# Mutating a minibinder against a DinB-like protein

The surface this binder covers mixes acidic and greasy patches, spread over helices, loops and short strands of a DinB-like domain-containing protein from Actinomycetota. The binder, 65 residues long, meets it with two helices and a C-terminal tail.

Target sequence: MSQTPAELLAAYKSNGKEFAEVAASIPAADLNKAMPGGEWPPAFVIHHMVDAELHFATRYLHILTSDKPTIINFAEEAYPDRTHYSQRSAAESIALYKSIHAVIENILENASESDWERKGVHFELGEIPMKQFFAKAVGHNAEHAQQLRDLMA

Starting binder: MTREERREQREFYERLRRLKIRKLARAEELGKGSEAAARMARRYRESLRELEAAGPANAREEMDN

Here is the predicted structure of the unmutated complex.
């Protein structure tokens, strides 16, 4: 573990702001535009991000409120078709994304040092501390901000 | 690095590898009727290759990235 909770939280705030700004900058005409090479339309990336952040948020909440809770798998590959990404509003997804970030940032800013070491039980990976789940979320936010920039380049 | 640390790295690597293989298989199946799921399958395939190239010593970094 190379980053501290404080460093991760700073990165989370920065990456979240960047993603929201890039997402909001995409013209409406481009949101559901078919992309070359089988790439997702920008709107699909936006819906995926809010869905992922919902799953991560429930992980932090469960870890903070229960002893070694079971961590539900995020079956992201089924979401575009099963939750109808082509019919979802990018504006609604962006608004929810920002709200999740605001709430989670506040909760985790107030988390104690020992809270970060509390664990959930991942089906495949075993016992994983909250810090490690959060580190994944931090990187995931940056990855998809870059994906959006690449789609619009 | 200690023997115990190497064992823990190998165990985590194998668990992560199994998880990626399972996700890839499901995405490939869904991708037979879904372009969006097919895109996920390509991403999972790339991710699995990246993990295998990184090896046990770097597996935790592949989870975080």
């Amino acid at each position: 573990m190379s980053q501290t909770p404080a460093e991760l939280l700073a990165a989370y705030k920065s990456n979240g702001k960047e993603f929201a700004e890039v997402a909001a900058s995409i013209p409406a005409a481009d949101l559901n535009k078919a992309m070359p090479g089988g790439e997702w339309p920008p709107a699909f990336v936006i819906h995926h991000m809010v869905d992922a952040e919902l799953h991560f948020a429930t992980r932090y909440l469960h870890i903070l409120t229960s002893d070694k809770p079971t961590i539900i798998n995020f079956a992201e590959e089924a979401y575009p078709d099963r939750t109808h990404y082509s019919q979802r509003s990018a504006a609604e997804s962006i608004a929810l994304y920002k709200s999740i970030h605001a709430v989670i940032e506040n909760i985790l800013e107030n988390a104690s040092e020992s809270d970060w070491e509390r664990k959930g039980v991942h089906f495949e990976l075993g016992e994983i501390p909250m810090k490690q789940f959060f580190a994944k979320a931090v990187g995931h936010n940056a990855e998809h901000a870059q994906q959006l920039r690449d789609l619009m380049a | 690095m200690t023997r115990e640390e190497r064992r823990e790295q190998r165990e985590f690597y194998e668990r992560l590898r199994r998880l990626k293989i399972r996700k890839l298989a499901r995405a490939e199946e869904l991708g037979k009727g879904s372009e969006a799921a097919a895109r996920m399958a390509r991403r999972y395939r790339e991710s699995l290759r990246e993990l295998e190239a990184a090896g046990p010593a770097n597996a935790r970094e592949e989870m975080d990235n």

The binder's first helix runs from target Leu125 and Glu124 to Glu77. Its second helix lies against target Trp40 and Glu76, and its tail reaches target Gln132 and Lys136.

Every structure and effect described here comes from computational prediction, not measurement. Each candidate is made from the incumbent, the best design so far, and compared with it. Mutations always refer to the binder.

## Arg39Trp and Met40Pro

In the second helix, Arg39 lies against target Trp40 and forms a salt bridge with Glu39, while Met40 packs against target Trp40, Glu76 and Glu77. The pair of mutations may render the binder less potent than the incumbent, which stays.

The tryptophan hydrogen-bonds to target Glu39 and reaches His144 and Gln147, but the proline loses Glu76. Proline also lacks the amide hydrogen a helix needs, making it my suspect, although the two effects cannot be separated.

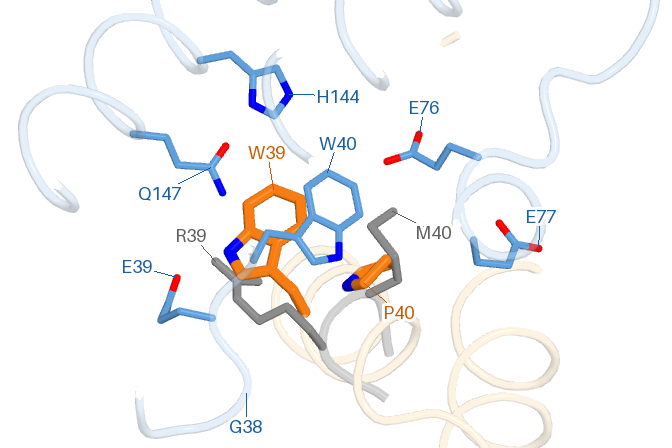
Arg39Trp and Met40Pro near target Glu39, Trp40, Glu76 and Glu77, with old side chains gray, new ones orange and target residues blue. Only one of the repeated predictions is pictured each time, with dashes for its possible hydrogen bonds; the text goes by what most predictions agree on, which may be fewer bonds.

## Leu30Arg and Asn65Lys

Leu30, in the first helix, rests on target Glu77 and Ala78; the terminal Asn65 only grazes target Lys136 and Glu143. Taken together, these mutations appear binding-neutral in the prediction, and neither is kept.

Arg30 preserves the leucine's contacts. Lys65 packs against target Phe56 and His140 and pairs with Glu76, as binder Lys23 now does too. The added contacts bring no evident gain.

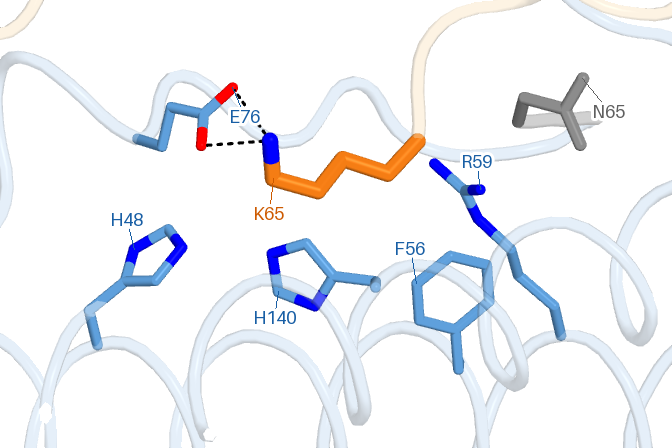
Asn65Lys near target Phe56, Glu76 and His140, with the old binder laid onto the new pose.

## Glu35Pro

Glu35, at the start of the second helix, has no lasting contact with the target. With this mutation, predicted affinity stays put, and so does the incumbent.

The proline makes no steady contact either. A helix's first turn needs no amide hydrogen for its own bonding, which probably explains the tolerance.

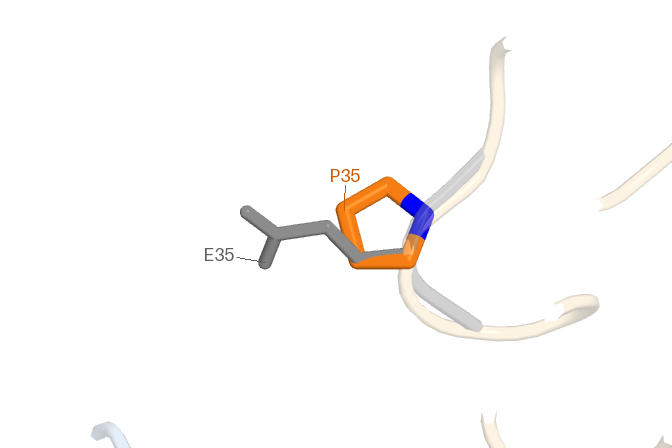
Glu35Pro, with no target residue close enough to be drawn.

## Ala36Gly

Ala36, in the second helix, packs against target Phe44 and Pro80, and its backbone hydrogen-bonds to Trp40. Following Ala36Gly, the binder is expected to hold the target less tightly, so alanine stays.

Glycine keeps the hydrogen bond but loses the packing. The methyl group seems to fill a small hydrophobic recess, and glycine may also loosen the helix.

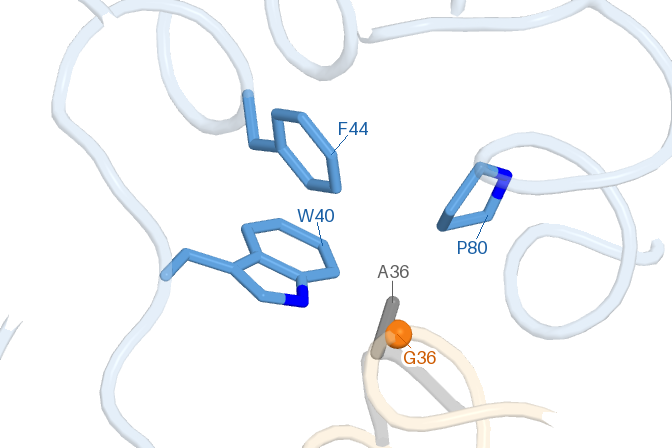
Ala36Gly beside target Trp40, Phe44 and Pro80.

## Phe12Ile and Arg15Gln

Phe12 and Arg15, a turn apart in the first helix, both lean on target Leu125. Basically, the pair pushes predicted binding downward and is dropped.

Gln15 still reaches that leucine, whereas Ile12 has no steady contact. Losing the long aromatic side chain is a plausible cause, though neither mutation is tested alone.

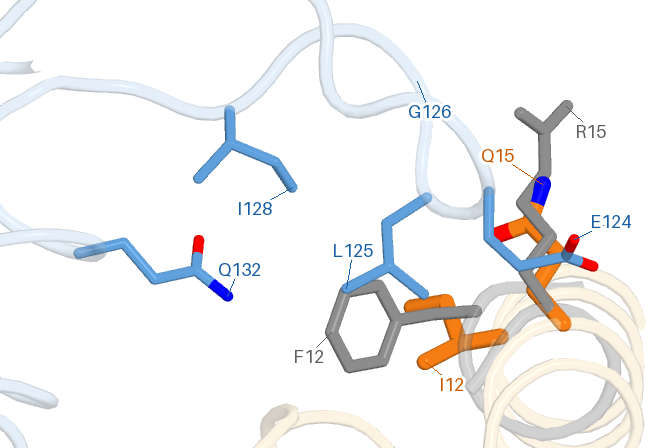
Phe12Ile and Arg15Gln near target Glu124, Leu125 and Ile128.

## Ala27Leu and Ala36Gln

Ala27, in the first helix, touches target Glu77, and Ala36 sits against target Phe44 and Pro80. In the model, these mutations leave the binder less potent than the incumbent, and both are discarded.

Leu27 still touches Glu77. Gln36 moves to target Gly38 and Trp40, giving up the alanine's packing and backbone hydrogen bond, and binder Ser34 loses its bond to target Asp81. Glutamine may be too large for the recess, displacing the start of the helix, but Leu27 could contribute.

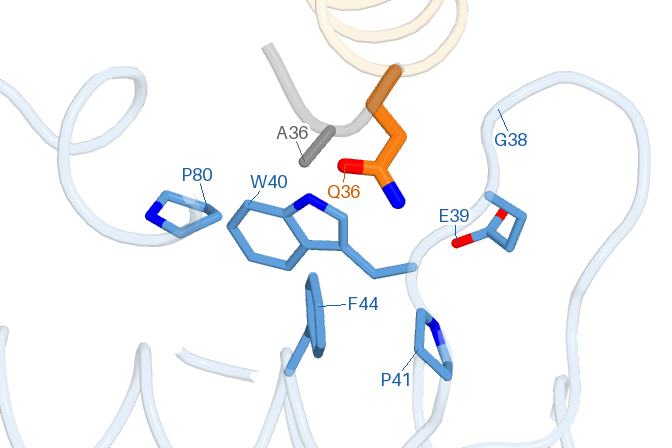
Ala36Gln among target Gly38, Trp40, Phe44 and Pro80.

## Phe12Ile and Arg15Val

This candidate again replaces Phe12 and Arg15, which cover target Leu125. Taken as a pair, the mutations appear to disfavor predicted binding strongly, and the incumbent stands.

Ile12 again makes no steady contact. Val15 touches target Glu124 and Leu125, but binder Leu16 comes off Leu125. Only position 15 differs from the earlier pair, so valine seems less suitable than glutamine here, perhaps because its β-branched side chain fits a helix poorly.

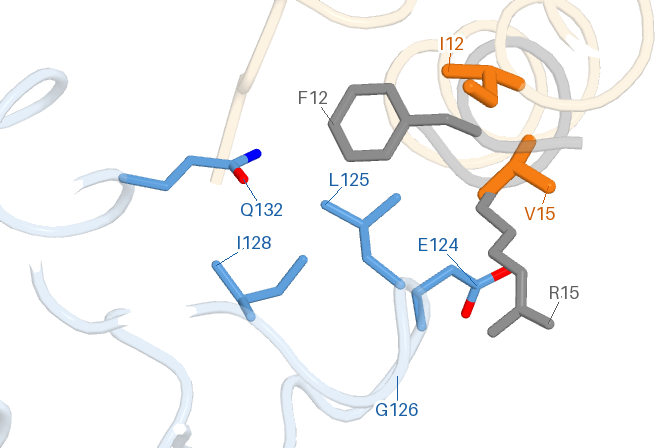
Phe12Ile and Arg15Val near target Glu124, Leu125 and Ile128.

## Asn58Lys and Asp64Thr

Both positions are in the tail: Asn58 has no steady target contact, and Asp64 only brushes target Gln132, Ala135 and Lys136. With these mutations, computed affinity increases, and the candidate becomes the incumbent.

Lys58 remains out of contact and Thr64 hardly meets Lys136. The difference shows at binder Asn65, which now packs against target Phe74 and hydrogen-bonds to Glu76 and, through its backbone, Arg59. A less negative tail may settle more readily beside this acidic patch.

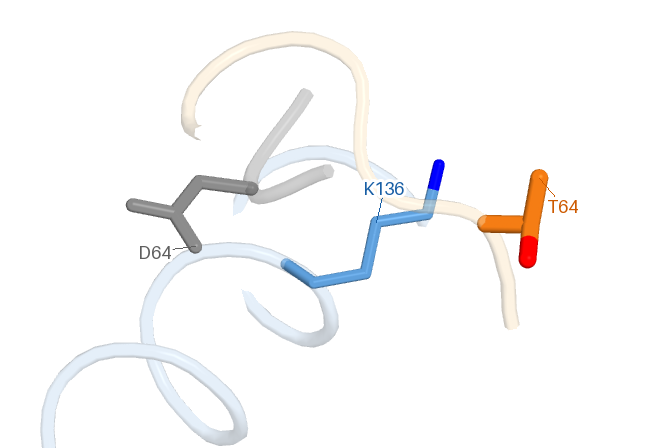
Asp64Thr beside target Lys136, with the old binder laid onto the new pose.

## Arg18Gln and Leu19Ile

In the first helix, Arg18 forms a salt bridge with target Glu124, and Leu19 packs against Glu124 and Leu125. Following these mutations, the binder is predicted to bind far less tightly, and neither is retained.

Gln18 loses contact, while Ile19 keeps the leucine's partners. Binder Lys23 trades its hydrogen bonds to target Asn73 and the Phe74 backbone for a salt bridge with Glu76. The lost charge, a helix shifted by isoleucine's different shape, or both could be responsible.

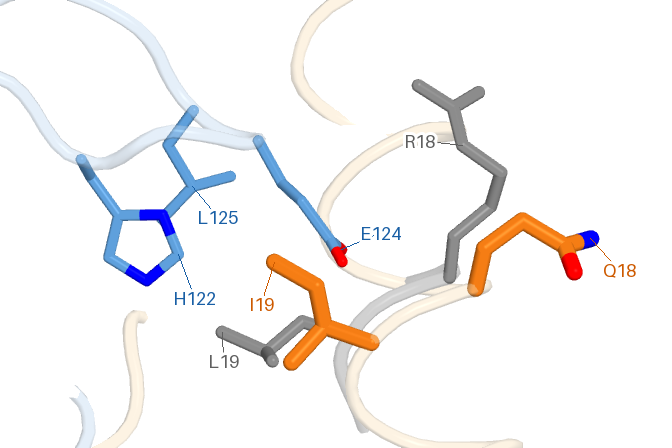
Arg18Gln and Leu19Ile near target His122, Glu124 and Leu125.

## Met63His

Met63, in the tail, nestles among target Leu125, Gln132, Phe133 and Lys136, with a backbone hydrogen bond to Lys136. This mutation pushes modelled binding downward, so methionine remains.

Histidine keeps only the packing against Lys136. Binder Arg60 and Asn65 also lose contacts, including those with target Gln132 and Phe56, respectively. A flexible, nonpolar methionine apparently anchors the tail in a way a polar ring cannot.

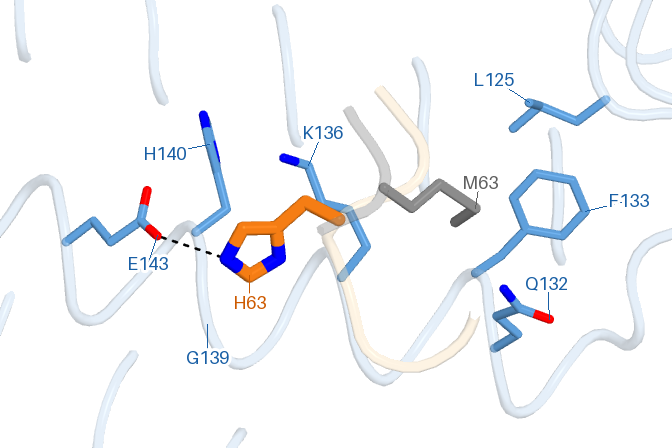
Met63His near target Leu125, Gln132, Phe133 and Lys136.

## Thr64Asp

Thr64 makes only glancing contact with target Lys136. Restoring aspartate here, with Lys58 still present, may render the binder less potent than the incumbent, so threonine stays.

Asp64 is just as peripheral, yet binder Asn65 stops packing against target Phe74 and Glu76, and Arg60 against Gln132. This reversal isolates position 64: threonine contributes to the earlier gain, probably by helping its neighbors seat. The role of Lys58 remains unknown.

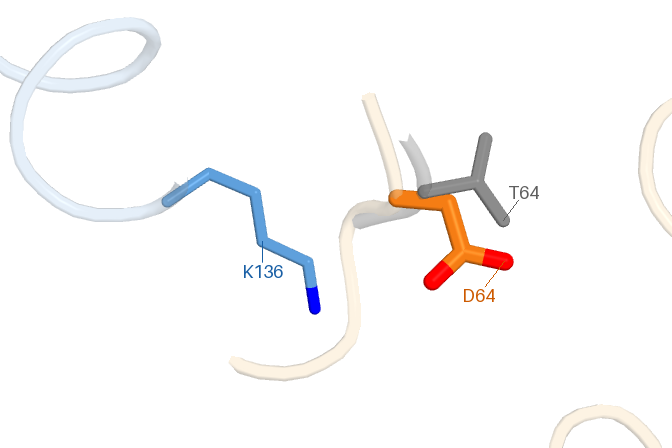
Thr64Asp beside target Lys136.

## Arg22Leu and Ala27Lys

In the first helix, Arg22 packs against target Phe123 and pairs with Glu124, while Ala27 touches target Glu77. Together, the mutations appear to disfavor binding severely in the calculation, and the incumbent is unchanged.

The candidate cannot be placed reliably on the target, so there are no new contacts to interpret. Removing a salt bridge and crowding an alanine site are both possible causes.

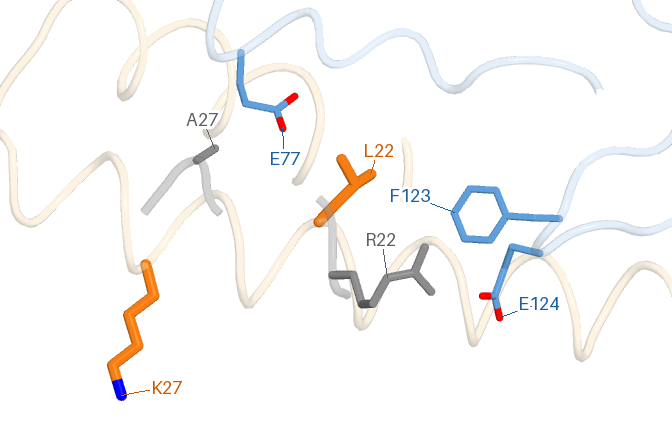
Arg22Leu and Ala27Lys near target Glu77, Phe123 and Glu124, with the variant laid onto the earlier design's pose.

## Asn65Pro

In the incumbent, Asn65 packs against target Phe56, Phe74, Glu76 and His140, hydrogen-bonding to the last two and, through its backbone, to Arg59. In the event of Asn65Pro, affinity is predicted to increase, and this becomes the incumbent.

Proline keeps the bond to Arg59 and the packing on Phe56, Glu76 and His140, while giving up the side-chain hydrogen bonds. Its ring may suit the aromatic neighbors and stiffen the terminus. Binder Lys23 also gains a salt bridge to target Glu76, but that appears in poorer candidates too.

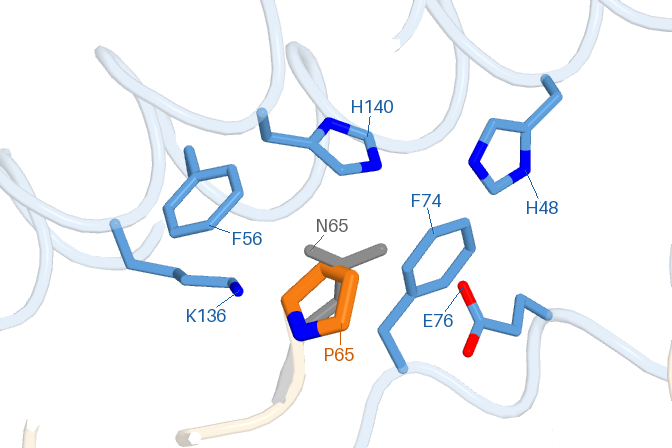
Asn65Pro among target Phe56, Phe74, Glu76 and His140.

## Arg39Tyr and Glu50Arg

Arg39 lies against target Trp40 and pairs with Glu39; Glu50, farther along the second helix, has no steady target contact. Following these mutations, the binder is expected to bind more tightly, and both are carried forward.

Tyr39 keeps the packing and exchanges the salt bridge for a hydrogen bond to target Gln147. Arg50 stays out of contact. The tyrosine's ring and hydroxyl offer the visible explanation, but added positive charge at position 50 could help against an acidic target.

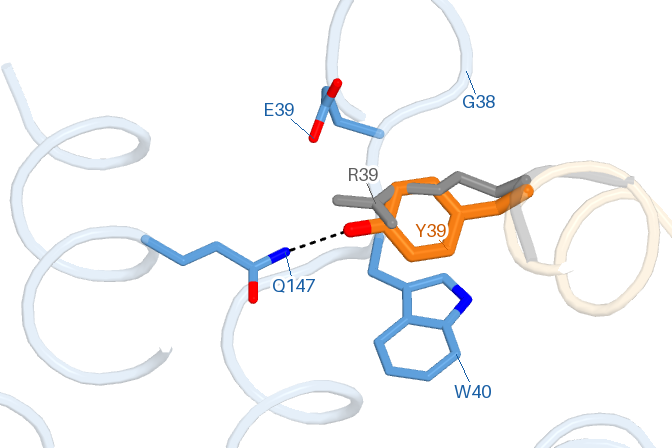
Arg39Tyr beside target Glu39, Trp40 and Gln147.

## Leu19Ile and Met63Phe

Leu19 packs against target Glu124 and Leu125, and Met63 against target Leu125, Ile128, Gln132, Phe133 and Lys136. Basically, this pair pushes predicted binding sharply downward and is set aside.

Ile19 adds target His122, and Phe63 keeps the methionine's partners except Gln132. However, binder Phe12 leaves target Ile128, and Lys23 loses target Asn73 and Phe74. That Lys23 loss occurs in both Leu19Ile candidates, which casts suspicion on isoleucine without clearing the bulkier phenylalanine.

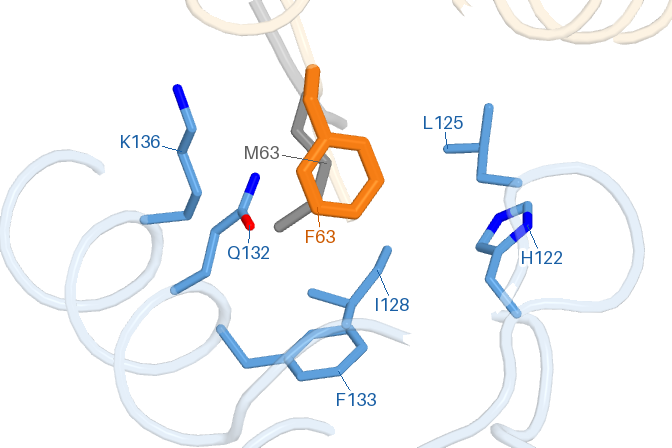
Met63Phe among target Leu125, Ile128, Gln132, Phe133 and Lys136.

## Arg26Ile

Arg26, in the first helix, packs against target Glu77 and forms a salt bridge with it. The model suggests Arg26Ile leaves the binder about as potent as the incumbent, which is retained.

Isoleucine keeps the packing, though binder Ala27 loses its contact. Binder Lys23 now pairs with target Glu77, possibly compensating for the missing arginine.

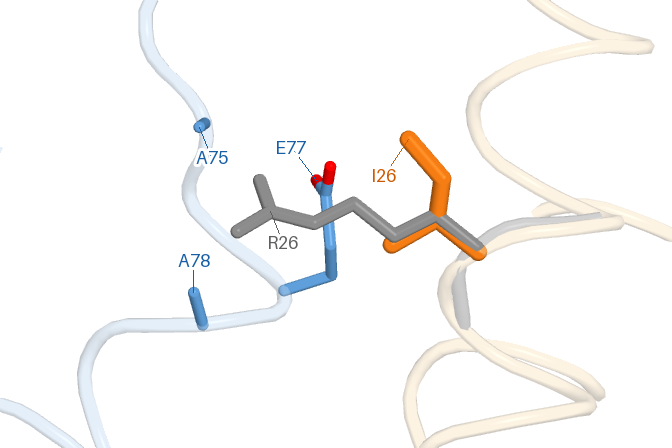
Arg26Ile near target Ala75, Glu77 and Ala78.

## Leu30Arg and Ala36Gln

Leu30 rests on target Glu77 and Ala78, while Ala36 packs against target Phe44 and Pro80 and bonds to Trp40. Taken together, these mutations appear to disfavor predicted binding, and neither is kept.

Arg30 forms a salt bridge with target Asp81, which binder Ser34 releases. Gln36 retains only Phe44. Since Leu30Arg appeared in a neutral pair and both Ala36Gln candidates fare worse, I suspect the glutamine.

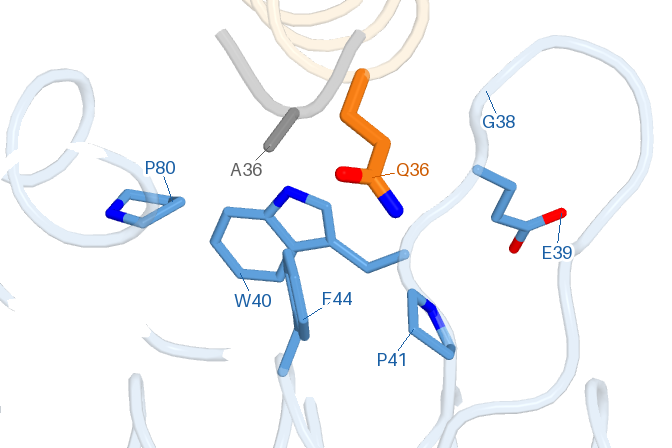
Ala36Gln near target Trp40, Phe44 and Pro80.

## The resulting design

The best design overall carries Arg39Tyr, Glu50Arg, Asn58Lys, Asp64Thr and Asn65Pro. It is predicted to bind far better than the starting binder, with a confidently modelled interface.

Final sequence: MTREERREQREFYERLRRLKIRKLARAEELGKGSEAAAYMARRYRESLRRLEAAGPAKAREEMTP

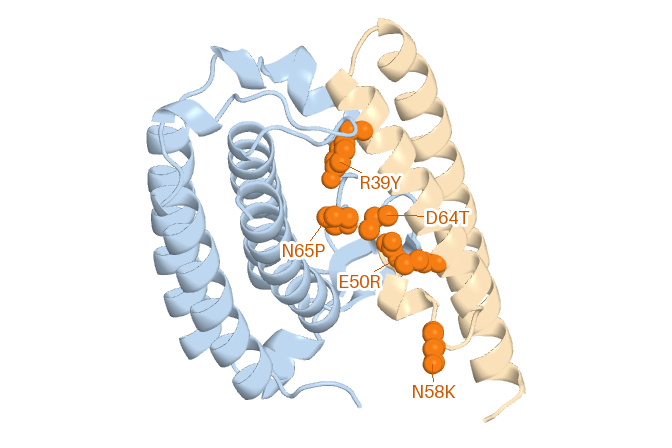
The final complex, with the target pale blue, the binder pale orange and side chains that differ from the start as orange spheres.

## What this target wants

The predictions favor nonpolar cover over target Leu125 and its neighbors, supplied by binder Phe12, Leu16, Leu19 and the flexible Met63. Candidates with β-branched replacements at 12, 15 or 19, or rings at 63, all fare worse, though mostly as paired mutations.

For the target's acidic residues, the models favor keeping binder Arg18 and Arg22 near Glu124, again on paired evidence, and Lys23 bonded to the Asn73–Phe74 loop. The charge on binder Arg26 seems dispensable, and extra salt bridges guarantee nothing.

In the binder's second helix, the predictions favor alanine at 36 against target Phe44 and Pro80, rather than glycine or glutamine. Tyrosine at 39, paired with Arg50, suits the surface around target Trp40 and Gln147. Proline is tolerated at 35 but suspect at 40. In the tail, they favor threonine over aspartate at 64, and a compact proline at 65 against target Phe56 and His140.